# An antibody Fv against the sulfurtransferase TusA

The starting design was an antibody Fv modelled against TusA, a sulfurtransferase from Actinomycetota. All structures were predicted and all binding outcomes inferred from them; nothing was measured.

Target: MSGPEEVLDCRGQRCPLPVINLARRLPELPVGAVVRVLADDPAAAVDIPAWCRMRGQEFVAAHPEGPGYDVRRRH

Starting design: VH: QVQLVQSGAEVKKPGSSVKVSCKASGYTFTKYLIEWVRQAPGQGLEWMGIIDPLSGITDYNQRFKGRVTITADESTSTAYMELSSLRSEDTAVYYCARGEDDNGDELWLWGQGTLVTVSS VL: DIVMTQTPLSLSVTPGQPASISCRSSQSVVTSNGNTLLHWYLQKPGQSPQLLIYEVSNRASGVPDRFSGSGSGTDFTLKISRVEAEDVGVYYCMQSSQVSLTFGQGTKLEIK

Predicted structure:
Amino acid sequence: MSGPEEVLDCRGQRCPLPVINLARRLPELPVGAVVRVLADDPAAAVDIPAWCRMRGQEFVAAHPEGPGYDVRRRH
Amino acid sequence: QVQLVQSGAEVKKPGSSVKVSCKASGYTFTKYLIEWVRQAPGQGLEWMGIIDPLSGITDYNQRFKGRVTITADESTSTAYMELSSLRSEDTAVYYCARGEDDNGDELWLWGQGTLVTVSS
Amino acid sequence: DIVMTQTPLSLSVTPGQPASISCRSSQSVVTSNGNTLLHWYLQKPGQSPQLLIYEVSNRASGVPDRFSGSGSGTDFTLKISRVEAEDVGVYYCMQSSQVSLTFGQGTKLEIK
């Protein structure tokens, strides 16, 4: 799978807003799509992977150089 | 058949609270987010908030300044919206709604609406 | 919040004639990959709103092909090629590009 199908820019937003944006948008994209969430709230580093585990979606990566989190729709 | 069925109409006094229920059937309740929208008589549609029924995570329209609480009960497949400190301008029909997978649809399925009348 | 502005607010149409409703957003409702999160609803008298068009131009299941949507950026249009009596009600545009969903003020369509 190549780069993200969509980028959700949630910088400047406090949690849980980045997670809610992800939760609403990911099911609207095809299965296998990658969404990149940009979030600078430190809680996102915990909350986004936790949401992926809860929903059975794939946490692909946190980007070491920026506030990006890649999530793949599994189902 | 996939549906959202809401509780019946309510008459309330100013300053009280109301809790409207929204029971899901025909699908896996925790799969979809539930959203709440209201409509004052003769007026348009106003979004109130959203819940992820699996995690309990919520967000609200800031216009309500903390008067709205949205909850979900997995065991009964029911979402709730509670509006406190009621005012006459809160008289409206209250709807629950959800989206659909794979189509980019938003607010595809709607409950039948619940009339809440606030009068002194 | 993104403000959605509809024109006209009221529309009276002879059966069989076309109708056109405009919706303008106060800012872009386009995602980073080019999806445009603009939707149209019809609320028939005494009913809950029903989805007509999603993402600008896609008809929801069961919606007749006389309904079409178009537009880009901040300017959108719903067209009905031939208005029928069953089309009466209030039409709303809605954006879902932000967590806070916002609707246009509505356009009431009547038959004259």
């Amino acid at each position: 799978m190549s780069g993200p199908e969509e980028v959700l820019d949630c910088r400047g937003q406090r949690c849980p807003l980045p997670v809610i944006n992800l939760a609403r948008r990911l099911p609207e994209l095809p299965v296998g799509a990658v969404v990149r969430v940009l979030a600078d709230d430190p809680a996102a580093a915990v909350d986004i992977p936790a949401w992926c585990r809860m929903r059975g979606q794939e946490f692909v990566a946190a980007h070491p150089e920026g506030p990006g989190y890649d999530v793949r729709r599994r189902h | 058949q996939v549906q959202l069925v809401q509780s019946g109409a309510e008459v309330k006094k100013p300053g009280s609270s109301v809790k409207v229920s929204c029971k899901a059937s025909g699908y896996t309740f925790t799969k979809y987010l539930i959203e709440w929208v209201r409509q004052a008589p003769g007026q348009g549609l106003e979004w109130m908030g959203i819940i992820d029924p699996l995690s309990g995570i919520t967000d609200y329209n800031q216009r309500f300044k903390g008067r709205v609480t949205i909850t979900a009960d997995e065991s009964t497949s029911t979402a709730y919206m509670e509006l406190s400190s009621l005012r006459s301008e809160d008289t409206a029909v209250y709807y629950c709604a959800r989206g659909e997978d794979d189509n980019g649809d938003e607010l595809w399925l709607w409950g039948q609406g619940t009339l809440v009348t606030v009068s002194s | 919040d993104i403000v959605m502005t509809q024109t006209p607010l009221s529309l009276s149409v002879t059966p069989g004639q076309p109708a056109s409703i405009s919706c303008r957003s106060s800012q872009s409702v386009v995602t980073s990959n080019g999806n445009t999160l603009l939707h149209w609803y019809l609320q028939k008298p005494g009913q809950s709103p029903q989805l007509l068009i999603y993402e600008v131009s896609n008809r929801a299941s069961g919606v007749p092909d006389r309904f079409s949507g178009s537009g880009s950026g901040t300017d959108f249009t719903l067209k009905i090629s031939r208005v029928e009596a069953e089309d009466v009600g209030v039409y709303y545009c809605m954006q879902s590009s932000q967590v806070s969903l916002t609707f246009g003020q509505g356009t009431k369509l009547e038959i004259k």

Numbering is sequential along each chain. Binder residues are marked VH or VL, and unmarked residues belong to the target.

The Fv sat over the target helix bearing Leu17, Ile20, Ala23, Arg24 and Arg25. VH Leu33, VH Ile50, VH Ile57, VL Val99 and VL Leu101 lay against it, while VH Glu35 formed a salt bridge with Arg24 and VL Glu55 with Arg25. To one side, CDR-H2 covered Met54 and Arg55. To the other, CDR-L1 met Glu5, Glu6 and Val7. CDR-H3 reached Pro27, Glu28 and Arg73.

Each trial was compared with the reference, the best design up to that point.

## Trial 1: VL N35K

VL Asn35, in CDR-L1, only grazed Glu6, Arg25 and Leu29. In predicted binding, the swap to lysine made the binder superior to the starting design, and it was carried forward.

The lysine hydrogen-bonded to the backbone of Glu28 and rested on Leu29. Its longer reach probably outweighed the cost of bringing a positive charge near Arg25.

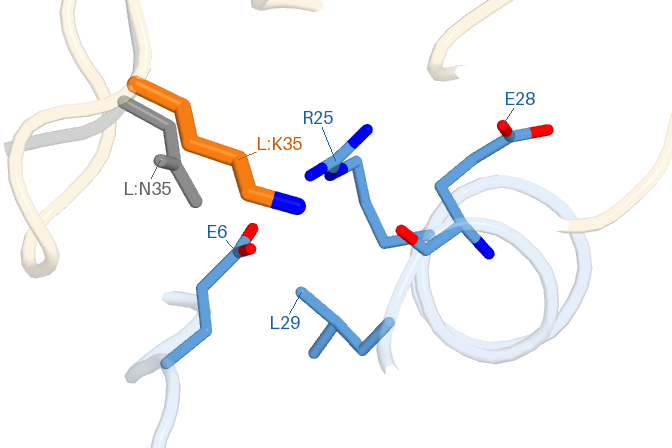
VL N35K, with the old side chain in gray, the new one in orange, and target Glu6, Arg25, Glu28 and Leu29 in blue. Only one of the repeated predictions is pictured each time, with dashes for its possible hydrogen bonds; the description keeps to bonds found in a majority of the models.

## Trial 2: VH S55T

VH Ser55, in CDR-H2, lay against Met54. In the threonine variant, the modelled bond with the target was stronger than in the reference, so this swap was kept too.

Met54 remained the partner. Threonine retains the hydroxyl and adds a methyl group, which may have fitted the nonpolar methionine better or steadied the loop.

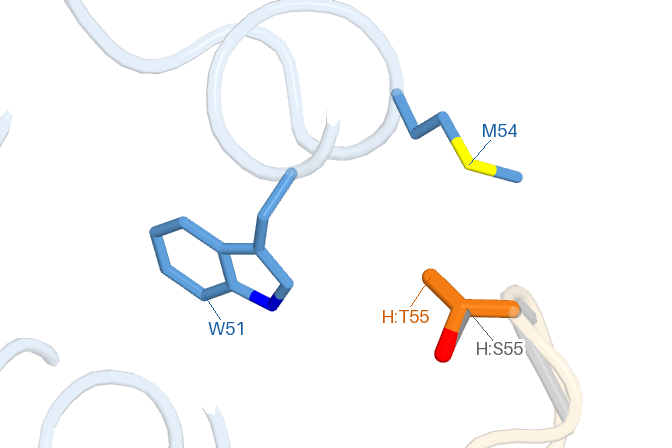
VH S55T beside target Trp51 and Met54.

## Trial 3: VH L54S

VH Leu54, also in CDR-H2, leaned on Met54 and Arg55. Under L54S, predicted binding was far worse, and leucine stayed.

Serine hydrogen-bonded to Arg55, and VH Asp52 gained packing against that arginine. These gains apparently could not replace the leucine's nonpolar cover.

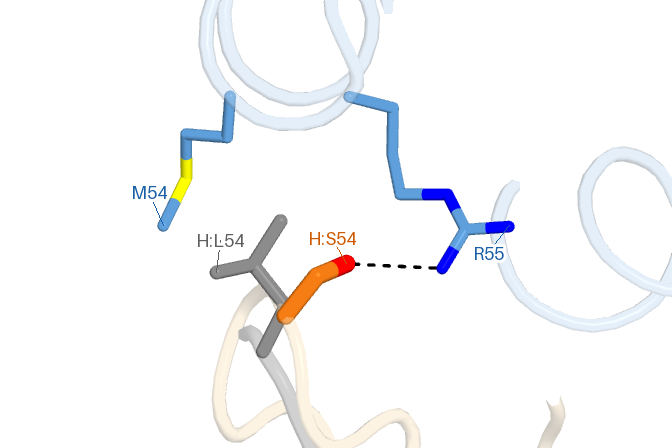
VH L54S beside target Met54 and Arg55.

## Trial 4: VH D52R

VH Asp52, in CDR-H2, formed a salt bridge with Arg55. Against the target, the arginine variant was predicted to perform far worse than the reference, and it was dropped.

It could not be placed on the target with confidence. The likely cause was that a charge pair had become two bulky, mutually repelling side chains.

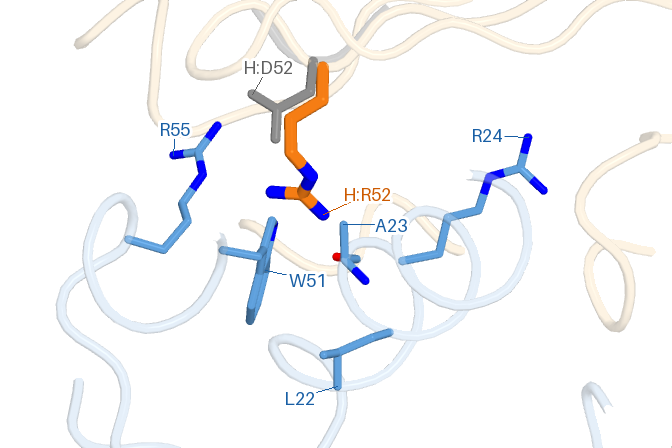
VH D52R laid onto the reference pose, near target Ala23, Arg24, Trp51 and Arg55.

## Trial 5: VH D59M/VL K35F

VH Asp59, in CDR-H2, rested on Leu17 and Ile20, while VL Lys35 bonded to the Glu28 backbone near Arg25. Bearing methionine and phenylalanine at these positions, the binder was expected to bind less strongly. Neither swap was kept.

The pose changed, with VH Met59 against Cys15 and Pro16 and VL Phe35 finding no lasting partner. Phenylalanine cannot donate the lysine's hydrogen bond, but either swap could have caused the decline.

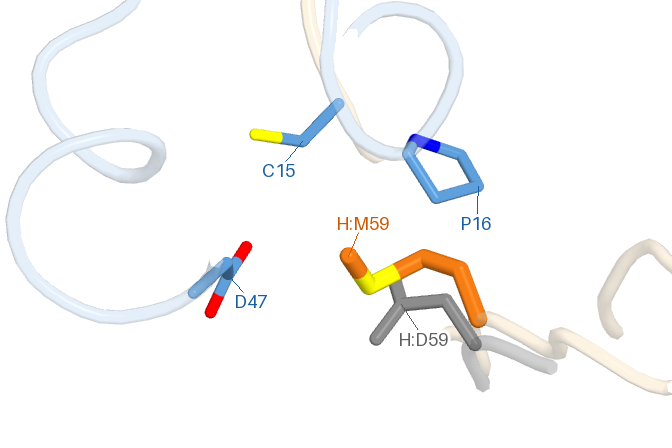
VH D59M near target Cys15, Pro16 and Asp47, with the old binder laid onto the new pose.

## Trial 6: VH L54Y

Tyrosine replaced VH Leu54, which covered Met54 and Arg55. In the model, this appeared to leave the binder far worse at binding the target, and the reference stood.

The tyrosine touched both residues and added a hydrogen bond to the Met54 backbone, so the contacts alone did not explain the loss. Since the smaller serine also fared poorly, the site may prefer leucine's size and wholly nonpolar character.

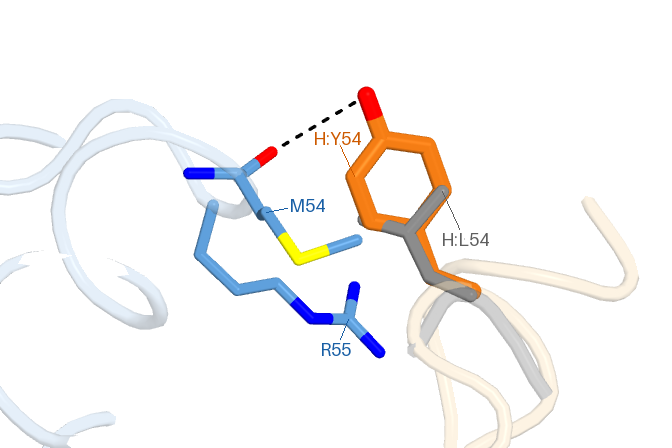
VH L54Y beside target Met54 and Arg55.

## Trial 7: VH L33M

VH Leu33, in CDR-H1, sat on Ala23 and Arg24. In computed binding, methionine made the binder inferior to the reference, and it was set aside.

Methionine kept both partners. VH Glu106 and VL Ser96 gained polar contacts with Arg25, while the VH Lys31 backbone lost its hydrogen bond to Arg55. The branched leucine may have seated the helix better than a more flexible chain did.

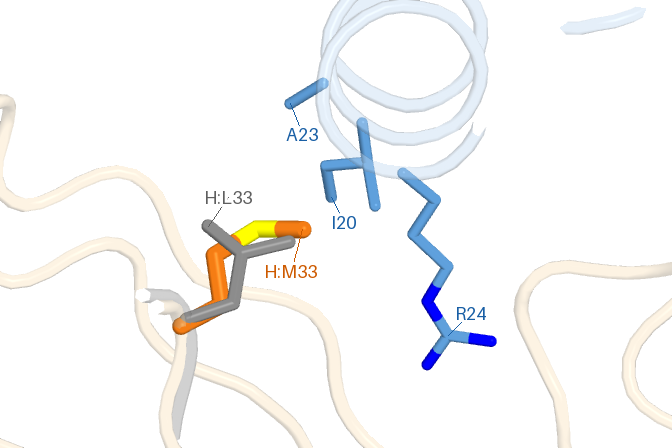
VH L33M beside target Ile20, Ala23 and Arg24.

## Trial 8: VH D59I/VL T31Y

VH Asp59 lay on Leu17 and Ile20, and VL Thr31, in CDR-L1, on Glu6. In the variant with isoleucine and tyrosine there, the predicted bond with the target was far weaker than in the reference. The pair was discarded.

No reliable pose emerged, and this trial could not separate the swaps. It did echo trial 5, in which VH Asp59 had also given way to a nonpolar residue.

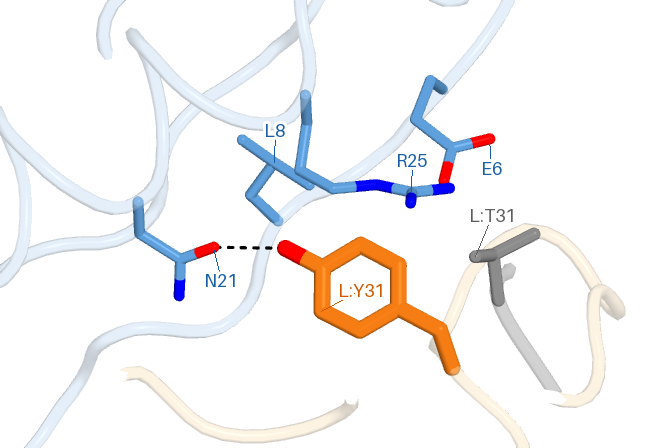
VL T31Y with target Glu6, Leu8, Asn21 and Arg25.

## Trial 9: VH D105K

VH Asp105, in CDR-H3, only brushed Glu28 in the reference. Under the swap to lysine, modelled binding was essentially unaffected, and the reference was retained.

Lysine made no stable contact. Elsewhere, VH Asp52 gained a hydrogen bond to Trp51, and the VH Gly104 backbone lost one to Glu28. The side chain probably faced solvent, where reversing its charge mattered little.

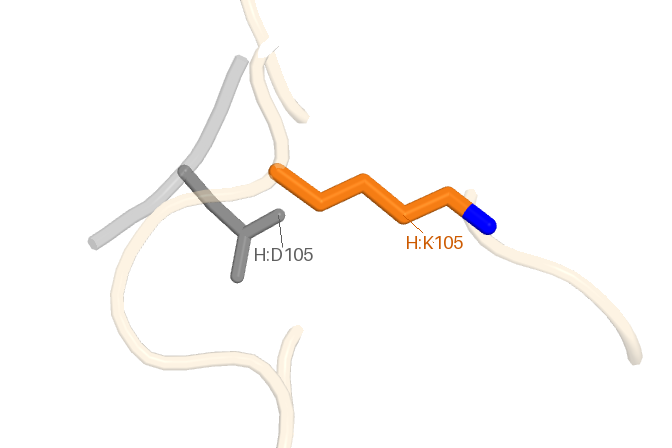
VH D105K, with no target residue close enough to be drawn.

## Trial 10: VL S32R

VL Ser32, in CDR-L1, lay against Val7 and hydrogen-bonded to its backbone. The arginine variant was predicted to perform worse against the target than the reference, and it was not kept.

Arginine still touched Val7 and formed a salt bridge with Asp9, but it gave up the backbone bond and approached Arg11. VL Asn33 bonded to the Val7 backbone instead, and salt bridges appeared at Arg25 and Glu28, while VH Lys31, VH Gly104 and VL Thr31 lost contacts. Repulsion and the displacement of neighbors may have cost more than the new charge pairs returned.

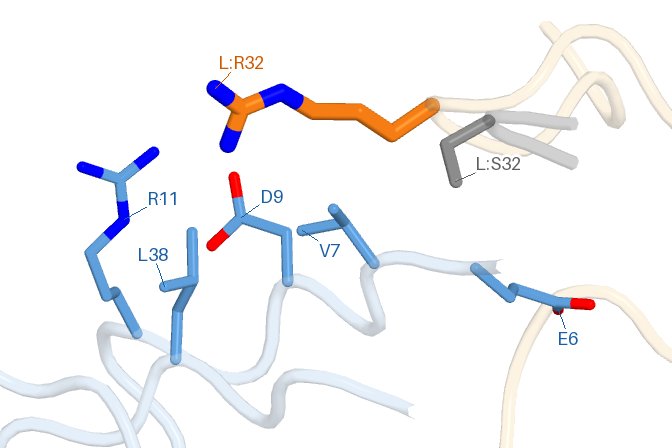
VL S32R among target Glu6, Val7, Asp9 and Arg11.

## Trial 11: VH D101W

VH Asp101, in CDR-H3, made only glancing contact with Pro27 and Arg73 in the reference. Bearing tryptophan there, the binder was computed to bind less strongly, so aspartate stayed.

The ring settled on Pro27, a contact that did not explain the decline. Possibly much of it remained exposed, or the aspartate's charge had been useful near Arg73.

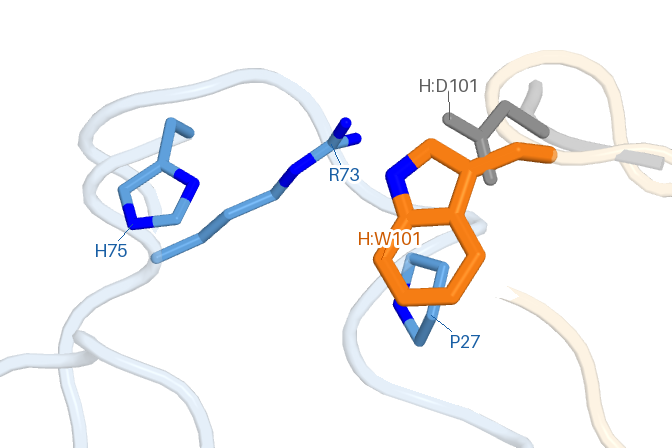
VH D101W near target Pro27, Arg73 and His75.

## Trial 12: VL T31Y

VL Thr31, which rested on Glu6, was now swapped for tyrosine alone. In the model, this appeared to leave the binder no better or worse at binding the target, and threonine was retained.

Tyrosine reached Leu8 and Arg25 and hydrogen-bonded to Asn21. VL Ser32 shifted toward Asp9 and VH Glu106 paired with Arg25, but VH Lys31 lost Arg55 and VH Asp102 lost Arg73. Gains and losses seemingly cancelled. This suggested that the large drop in trial 8 came from VH D59I, alone or in combination with the tyrosine.

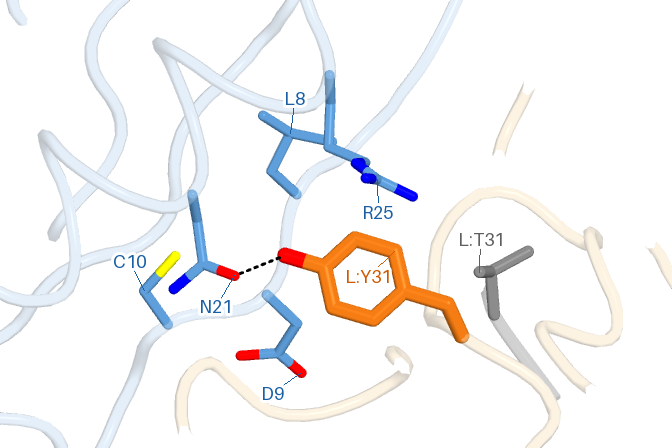
VL T31Y near target Leu8, Asp9, Asn21 and Arg25, with the old binder laid onto the new pose.

## Trial 13: VH T58K/VL K35R

VH Thr58, in CDR-H2, skimmed Pro16 and Ile20, while VL Lys35 bonded to the Glu28 backbone. In predicted binding, T58K/K35R made the binder superior to the reference, and both swaps were carried forward.

VH Lys58 remained marginal. VL Arg35, though still near Arg25, lay against Glu28 and formed salt bridges with it and Glu6. VH Ile57 reached Val19, VH Glu106 and VL Ser96 engaged Arg25, and VH Gly104 lost its bond to Glu28. Arginine's broad charged group plausibly suited the gap between the glutamates, although neither swap was tested alone.

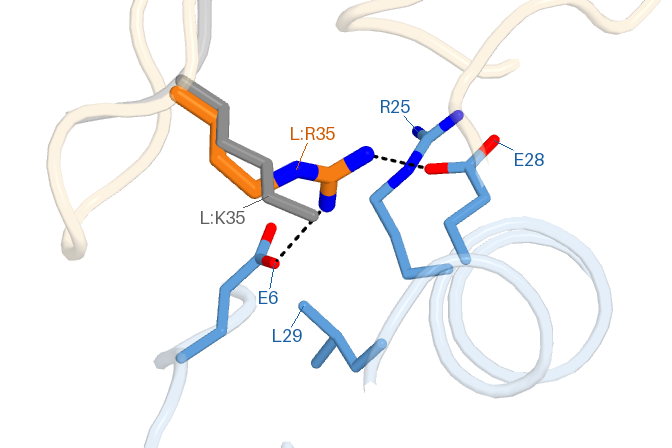
VL K35R among target Glu6, Arg25, Glu28 and Leu29.

## Trial 14: VH D52W

Tryptophan replaced VH Asp52, the salt-bridge partner of Arg55. In this variant, the computed bond with the target was far weaker than in the reference, and the swap was rejected.

The pose was too uncertain to interpret. Both a neutral and a positive replacement had now fared badly, pointing to a need for the negative charge, a small side chain, or both.

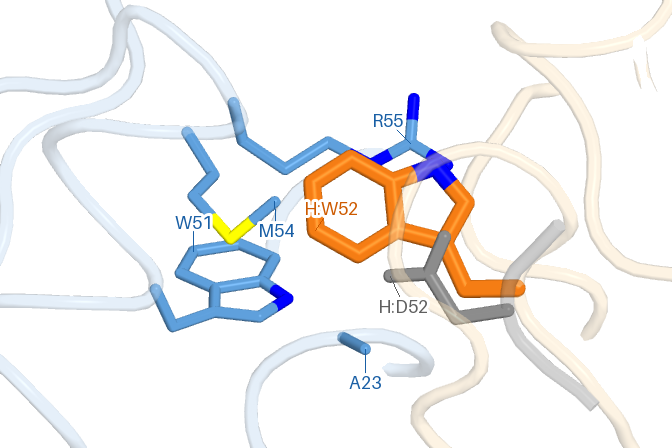
VH D52W laid onto the reference pose, near target Ala23, Trp51, Met54 and Arg55.

## Trial 15: VH E35Q/VL S96R

VH Glu35, in CDR-H1, formed a salt bridge with Arg24, and the backbone of VL Ser96, in CDR-L3, hydrogen-bonded to Arg25. Under E35Q/S96R, predicted binding was far worse, and neither swap was kept.

VH Gln35 scarcely reached Arg24. VL Arg96 paired with Glu28 but sat close to Arg25. VL Arg35 and VL Leu37 drew away from Arg25, and VL Leu101 from Arg24. Removing an acid and adding a base beside these arginines probably loosened the center of the interface, though each swap's share was unknown.

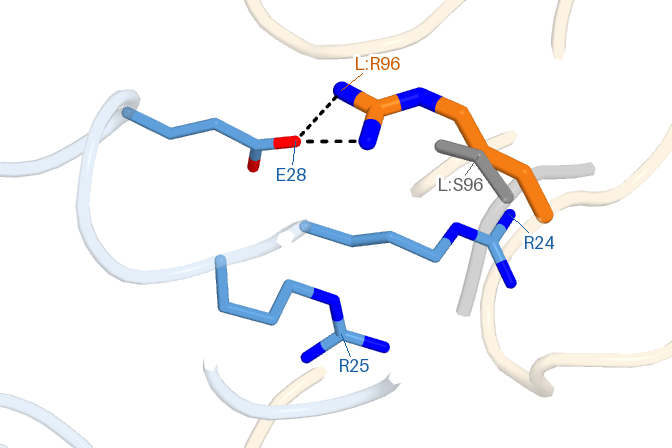
VL S96R beside target Arg24, Arg25 and Glu28.

## Trial 16: VH K58M

VH Lys58 lay at the fringe of Pro16 and Ile20. Against the target, the methionine variant was predicted to perform on par with the reference, so lysine stayed.

Methionine was equally peripheral, and VH Ile57 lost its contact with Val19. A positive charge here seemed unnecessary, which was consistent with VL Arg35 mattering more in trial 13, without proving it.

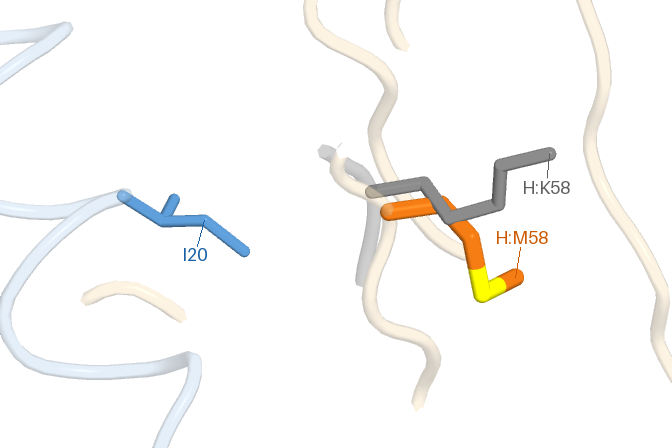
VH K58M near target Ile20.

## Trial 17: VH D102A

VH Asp102, in CDR-H3, formed a salt bridge with Arg73. Bearing alanine instead, the binder was expected to bind with about unchanged strength, and the reference stood.

Alanine had no persistent partner. The bridge probably contributed little, as is common where water competes for charges at an interface's edge.

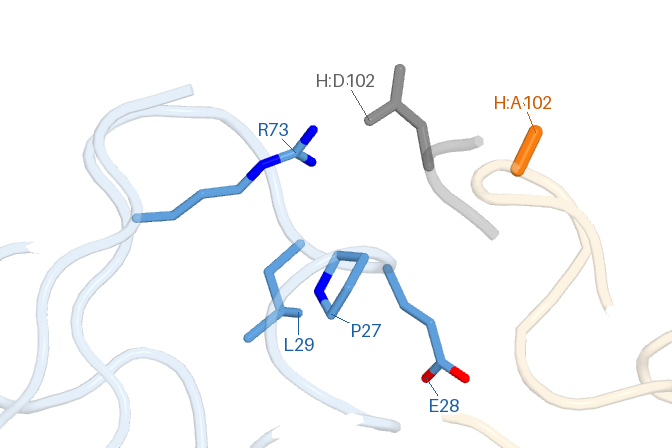
VH D102A near target Pro27, Glu28, Leu29 and Arg73.

## The final design: VH S55T/T58K and VL N35R

The best design overall came from trial 13. It was predicted to bind far better than the start, with a confidently modelled interface.

Final design: VH: QVQLVQSGAEVKKPGSSVKVSCKASGYTFTKYLIEWVRQAPGQGLEWMGIIDPLTGIKDYNQRFKGRVTITADESTSTAYMELSSLRSEDTAVYYCARGEDDNGDELWLWGQGTLVTVSS VL: DIVMTQTPLSLSVTPGQPASISCRSSQSVVTSNGRTLLHWYLQKPGQSPQLLIYEVSNRASGVPDRFSGSGSGTDFTLKISRVEAEDVGVYYCMQSSQVSLTFGQGTKLEIK

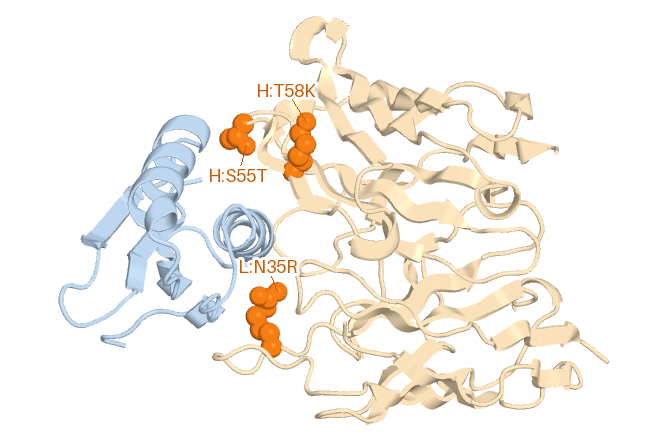
The whole final complex, with the target in pale blue, the binder in pale orange, and side chains that differ from the start as orange spheres.

## What TusA wanted from a binder

The predictions favored acidic partners for Arg24 and Arg55, supplied by VH Glu35 and VH Asp52, surrounded by aliphatic side chains. VH Leu33 was preferred to methionine over Ala23 and Arg24, and VH Leu54 to serine or tyrosine by Met54 and Arg55. VH Ile50, VH Ile57, VL Val99 and VL Leu101 completed the cover of the central helix but were never varied.

Beside this core, the models favored threonine at VH position 55, against Met54, and a long, positive side chain at VL position 35, where arginine reached both Glu6 and Glu28. The small VL Ser32 suited the Val7 backbone. VH positions 58, 102 and 105 and VL position 31 each tolerated a very different side chain, without gain.

The predictions argued against bulk at VH positions 52 and 101 and at VL position 32. On the weaker evidence of paired swaps, they also discouraged nonpolar replacements for VH Asp59, and neutralizing VH Glu35 while adding a positive charge at VL position 96. New hydrogen bonds or salt bridges tended not to help predicted binding when they displaced existing packing.